Tuning a nanobody against a head-tail adaptor protein

The target was a head-tail adaptor protein from Hyphomicrobiales: MTSILEGELAQTIADALTDADIPYDVTITRTVPGEPDPETPWIPGEPVVTNYACQGFTETFEADYISGGLVQANDLKVVILAPTLEITPSLTDTVTVRGQTYTIIRVMPDPALATIALQVRS

The starting nanobody was: QVQLVESGGGLVQAGGSLRLSCAASGFPFELAFGHWYRQAPGKEREWVAAISWEGDKTHYADSVKGRFTISRDNAKNTVYLQMNSLKPEDTAVYYCNVNQFDSDYNFKNYWGQGTQVTVSA

In silico complex, binder last:
Amino acid sequence: MTSILEGELAQTIADALTDADIPYDVTITRTVPGEPDPETPWIPGEPVVTNYACQGFTETFEADYISGGLVQANDLKVVILAPTLEITPSLTDTVTVRGQTYTIIRVMPDPALATIALQVRS
Amino acid sequence: QVQLVESGGGLVQAGGSLRLSCAASGFPFELAFGHWYRQAPGKEREWVAAISWEGDKTHYADSVKGRFTISRDNAKNTVYLQMNSLKPEDTAVYYCNVNQFDSDYNFKNYWGQGTQVTVSA
């Protein structure tokens, strides 16, 4: 099924959300091993931490998903506007939104809708 | 669960070639450093090669430079070791090793079970 949020429609929807002050600042933080010392390449390099700014909003999960074991009661859904994020989130990334930092439990991309949904936990 | 599975080992004559594969699952492989180690009978395990998480930087032990090439395919969650111009002293069990940081900034280090490479004269 082709995304209905492509091109002009996706931009129109993003503009409407912005006009309603719905999207807010979201930061994805990535930590990876740095380059090792060339003389001791078997020793991991210092960690490199990079922050990626994007736009999104939060939702709660439905109660029947919680009773089915799909999510925990305190899990949060972070919906990212995919065009605003330059990377694909990974399970070892963390998410900061409205001053709170969360771990990523699951990444749920939806290319047809041009968003990336994250199941996160504090 | 985290799993690393090596394959591609075997018996080969000196001067021959083999390609080792290490298939990863259970963790975000695309953000991890890849390594190959080897252990010959009666010897300590030694480091052979490394590849950065982006795949753009590689490192080799002096004993294999110019003969071995490490590479990765993140779409297949796999690290490779192409071994050319093999010598009897390359005979060893070859181990895949992968390391990364988790979301709590803890260092994680994973090992495969190994694959035997035997190079006959």

The site combined target strands carrying R30, T31, V32 and P33, a proline-rich loop from E35 to P44, and another loop around S90, L91 and T92. Residues are numbered sequentially along each chain, without an antibody scheme. All structures and effects here come from prediction rather than measurement. Each mutant was built on the best design so far, called the reference, and compared with it.

The first mutant carried Y105R in CDR3, where the tyrosine had rested against target T31. One would expect it to bind more tightly than the start, and it became the reference. The arginine kept T31 and also reached target V49. A flexible, positively charged side chain may suit this spot better than a ring.

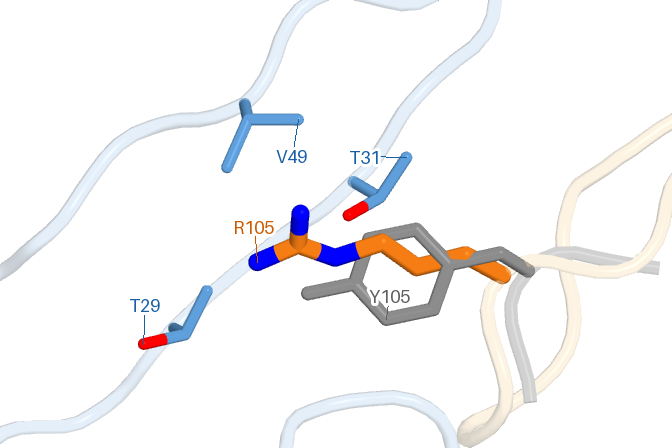
Y105R beside target T29, T31 and V49, with the old side chain gray, the new one orange and target residues blue. Throughout, dashed lines are the polar contacts of just the one model drawn; a bond that most other predictions lack is treated as absent in the text.

P28I replaced a CDR1 proline that lay against target L91 and T92. Relative to the reference, it lowered predicted affinity. The isoleucine touched target S90 and L91 but not T92, and binder E30 lost its hydrogen bond to S90. Proline's rigid ring probably helped position this loop.

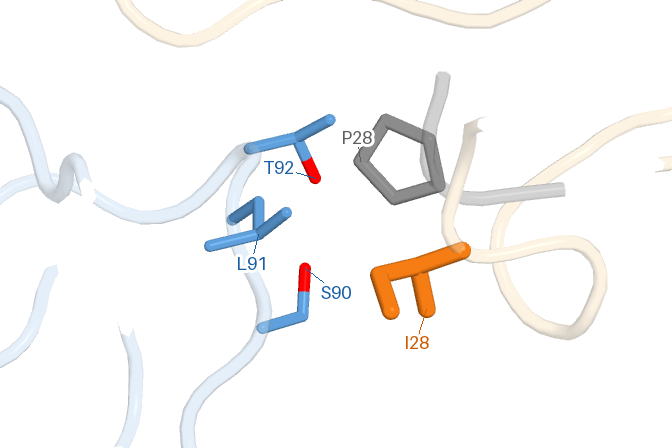
P28I beside target S90, L91 and T92.

Next came G55S, F101Y and K108H. Only F101 had steady contacts, with target T31, V32, P33 and P47. After these replacements, predicted affinity was about the same, and the reference was kept. The tyrosine covered the same patch, suggesting room for a hydroxyl, while the other two positions stayed out of the interface.

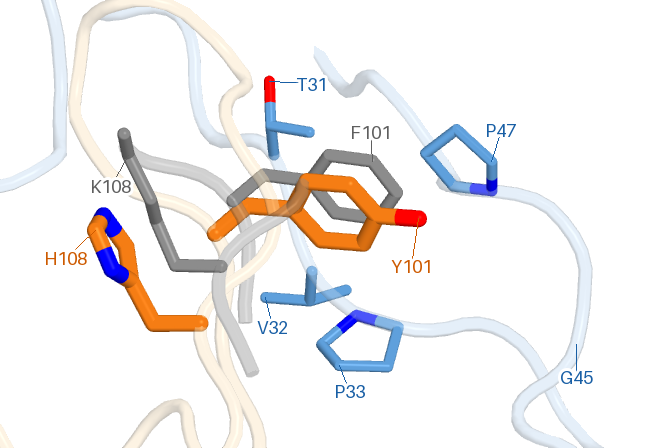
F101Y and K108H, with target T31, V32, P33, G45 and P47.

L31I, H35R and R105W were combined. Binder L31 had touched target R30, V32 and S90, H35 had grazed P41 and W42, and R105 had met T31 and V49. This mutant would be expected to bind far more weakly. It could not be placed reliably on the target, so contacts offer no explanation.

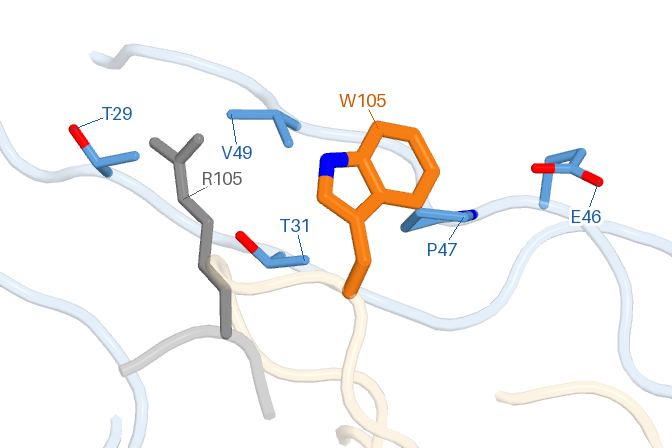
R105W laid onto the reference pose, near target T29, T31, E46, P47 and V49.

Another mutant joined E30D, D102E and R105N. Binder E30 had hydrogen-bonded to target S90, D102 had brushed T92, and R105 had lain along T31 and V49. Against the reference, the set lowered computed affinity. Both acids kept their roles, but the asparagine only skimmed target T31, and binder P28 lost target T92. Giving up arginine's charge or length may have contributed.

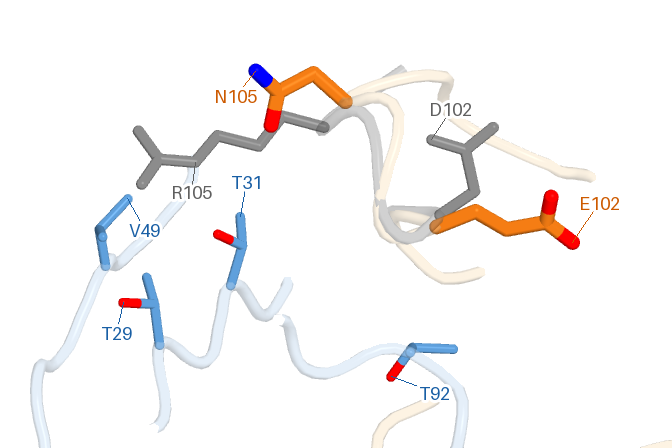
R105N and D102E, with target T29, T31, V49 and T92.

P28L, N99P and S103W followed. Binder P28 had contacted target L91 and T92, N99 had grazed P33 and P44, and S103 had touched T92. Afterwards, predicted affinity was far lower, and no dependable binding arrangement emerged. Removing one proline and adding another could have reshaped the loops, or the tryptophan could have been too bulky.

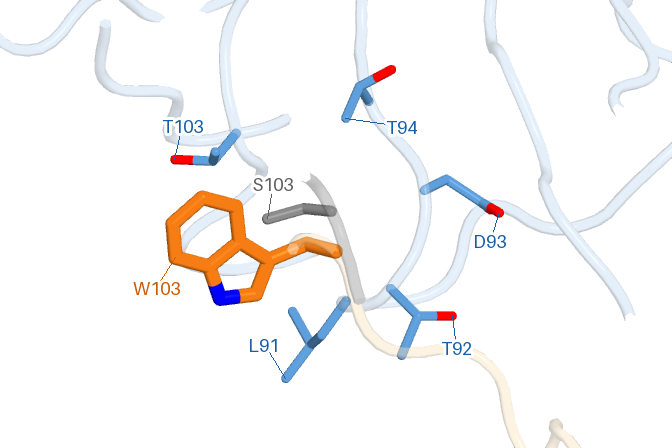
S103W with target L91, T92, D93, T94 and T103.

F33D, Q100F and F101W came together. Binder F33 had rested on target P33 and P36, Q100 had brushed P33 and T92, and F101 had covered T31, V32, P33 and P47. One would expect tighter binding from this mutant, which became the reference. The new F100 settled against target T92, while D33 kept only target P33 and W101 gave up V32. Elsewhere, binder W53 gained a hydrogen bond to the backbone of target P33 and binder P28 reached S90, but L31 lost target V32 and S90, and H59 lost its bond to target E35. Better packing around T92 may have helped, though no replacement can be credited alone.

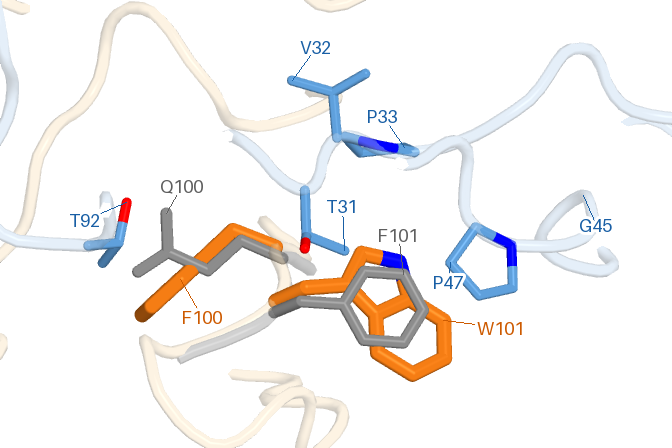
F101W and Q100F, with target T31, V32, P33, G45, P47 and T92.

The next set was P28R, L31Y and K57N. Binder P28 had lain against target S90, L91 and T92, L31 had touched R30, and K57 had formed a salt bridge with E35. With the reference as baseline, modelled affinity fell sharply. The complex was too uncertain to read, although losing the proline or the charge pair could have mattered.

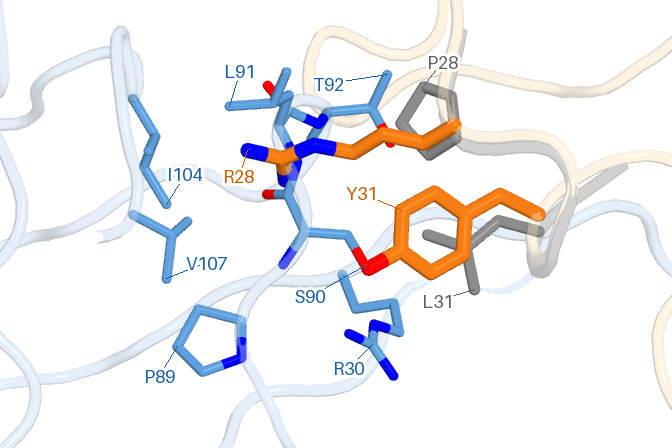
L31Y and P28R laid onto the reference pose, near target R30, S90, L91 and T92.

P28S, H35V and F107W changed that same proline, the histidine grazing target P41 and W42, and a phenylalanine resting on target P44. After these replacements, predicted affinity was much lower. There was no trustworthy pose to explain why, but the result fit the idea that CDR1 relied on its proline.

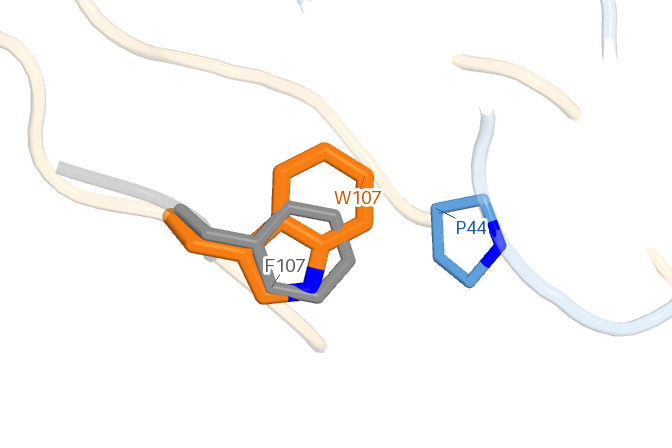
F107W laid onto the reference pose, near target P44.

Then came D33V, H35Y and W101Y. Binder D33 had touched target P33, H35 had skimmed P41 and W42, and W101 had covered T31, P33 and P47. This mutant would be expected to bind more tightly, and it became the reference. The valine kept target P33, Y35 leaned on target W42, and Y101 recovered target V32. Binder L31 regained V32 and S90, and R105 hydrogen-bonded to target T31, although W53 lost its hold on P33 and K57 its salt bridge. Together, the replacements plausibly matched the target's nonpolar surfaces better.

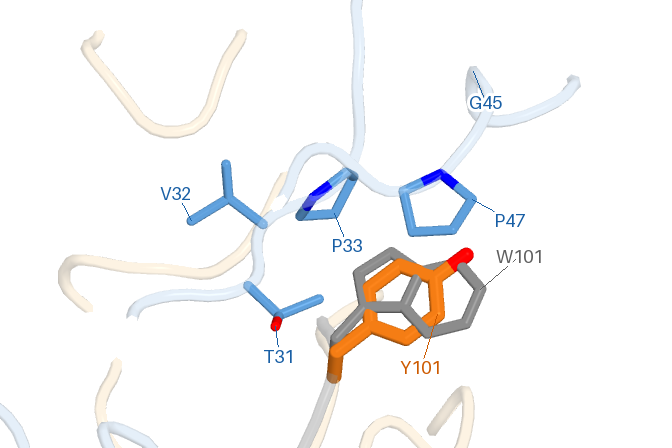
W101Y with target T31, V32, P33, G45 and P47.

L31F, Y35I and R105Y altered the leucine on target R30, V32 and S90, the tyrosine on W42, and the arginine on T31 and V49. Relative to the reference, they greatly lowered predicted affinity. The phenylalanine kept the leucine's partners, but the isoleucine lost W42, and Y105 added target P47 while forfeiting the hydrogen bond to T31. Losing the ring at binder position 35 and the charge at 105 were both possible causes.

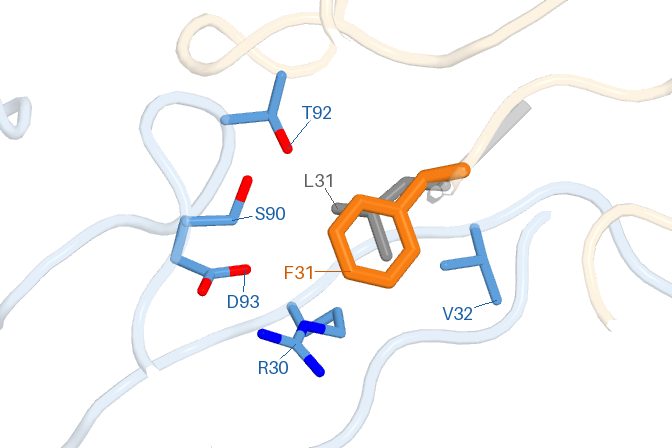
L31F with target R30, V32, S90, T92 and D93.

L31F was also tried with Y101K and S103D. The leucine had the same partners as before, Y101 had covered target T31, V32, P33 and P47, and S103 had touched T92. Computed affinity afterwards was far lower. F31 again kept its contacts, but the lysine retained only target T31 and added a hydrogen bond to the T92 backbone. Binder D103 disengaged, and R105 lost T31. One polar bond probably could not make up for a ring's broad coverage.

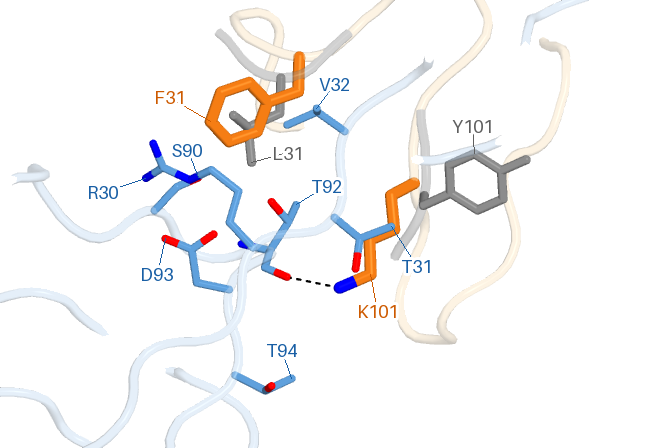
L31F and Y101K, with target R30, T31, V32, S90 and T92.

L31N, Y35H and N99I changed the leucine on target R30, V32 and S90, the tyrosine on W42, and the asparagine brushing P33 and P44. One would expect weaker binding than from the reference. Yet N31 hydrogen-bonded to target R30, T92 and D93, the histidine still met W42, and the isoleucine pressed against P33 and P44. These contacts do not explain the loss, though stripping water from a polar side chain can cost more than its new bonds repay.

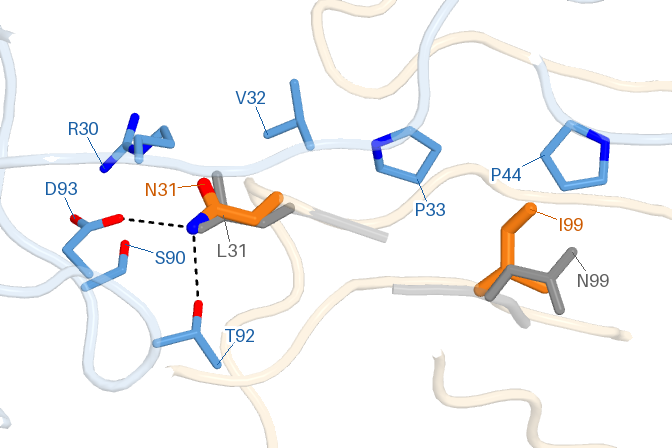
L31N and N99I, with target R30, V32, P33, P44, S90, T92 and D93.

S52L, S103K and F107V replaced a serine grazing target E35, a serine on T92 and the phenylalanine on P44. Against the reference, they reduced predicted affinity. The leucine reached target E35 and P36, and binder K57 regained its salt bridge. However, the lysine shifted to target T103, the valine missed P44, and CDR1 lost contacts with target S90 and L91. Those losses apparently outweighed the gains.

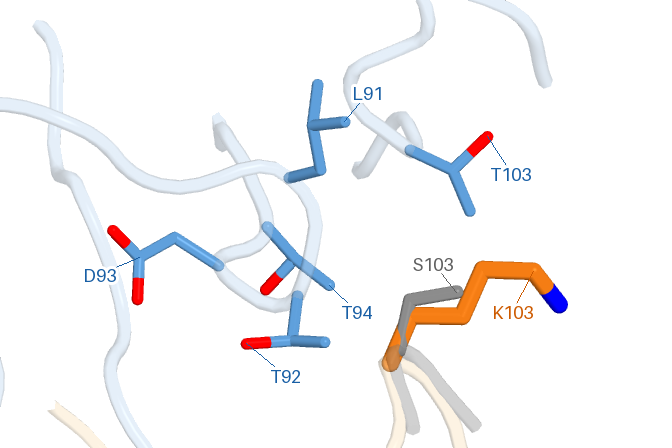
S103K with target L91, T92, D93, T94 and T103.

H59M, F100N and S103T changed a histidine on target P41 and two residues on target T92. After these replacements, modelled affinity was far lower. The methionine and threonine both broadened their contacts, but the asparagine left T92 and merely grazed P33. Binder Y35 also lost target W42, and R105 its hydrogen bond to T31. The F100 ring may have supported the wider interface, but it was not tested alone.

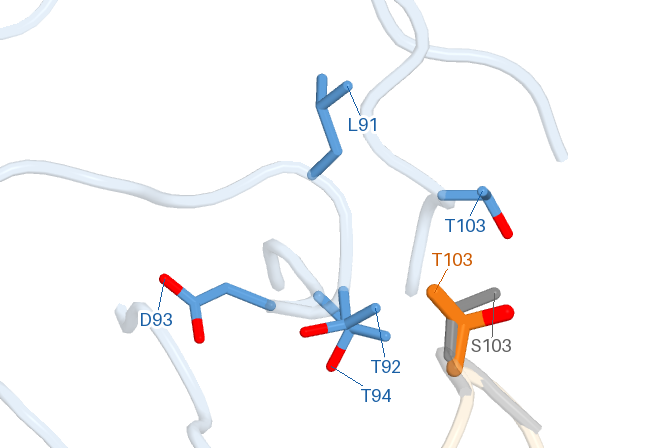
S103T with target L91, T92, D93, T94 and T103.

R105K replaced the arginine that had hydrogen-bonded to target T31 and lain against T31 and V49. One would expect about equally tight binding, and the reference stayed. The lysine only brushed those residues, suggesting that positive charge mattered more here than the exact contacts.

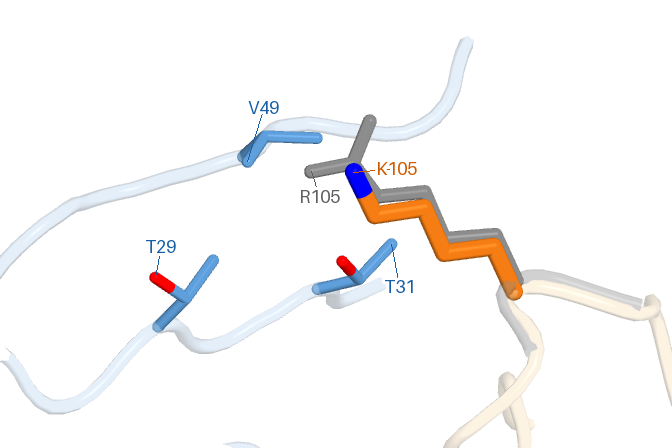
R105K beside target T29, T31 and V49.

The best design carried F33V, H35Y, Q100F, F101Y and Y105R relative to the start, and was predicted to bind far more tightly. Its sequence was: QVQLVESGGGLVQAGGSLRLSCAASGFPFELAVGYWYRQAPGKEREWVAAISWEGDKTHYADSVKGRFTISRDNAKNTVYLQMNSLKPEDTAVYYCNVNFYDSDRNFKNYWGQGTQVTVSA

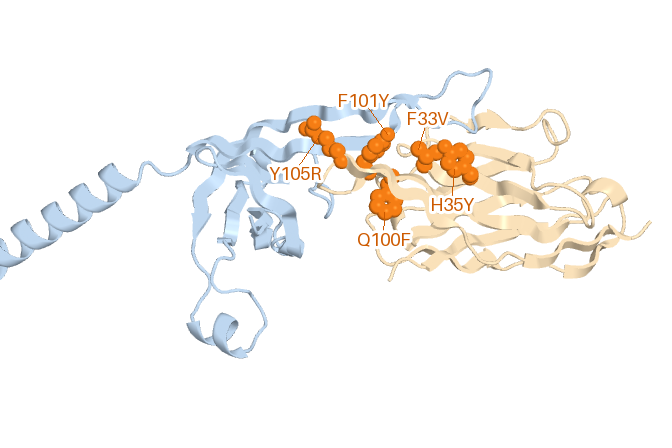
The whole final complex, with the target pale blue, the binder pale orange and side chains that differ from the start as orange spheres.

For this target, the predictions favored aromatic rings against a surface rich in proline and threonine: binder Y101 (or phenylalanine) over target T31, V32, P33 and P47, F100 on target T92, Y35 on target W42, and F107 on target P44. They also favored proline at binder position 28, leucine at 31, a compact valine at 33, a small serine at 103, and arginine or lysine at 105. Only positions 28 and 105 were changed alone, so the other preferences are less certain. The predictions argued against replacing the CDR1 proline, shrinking the interface rings, or trading nonpolar packing for polar side chains, even when these made new hydrogen bonds.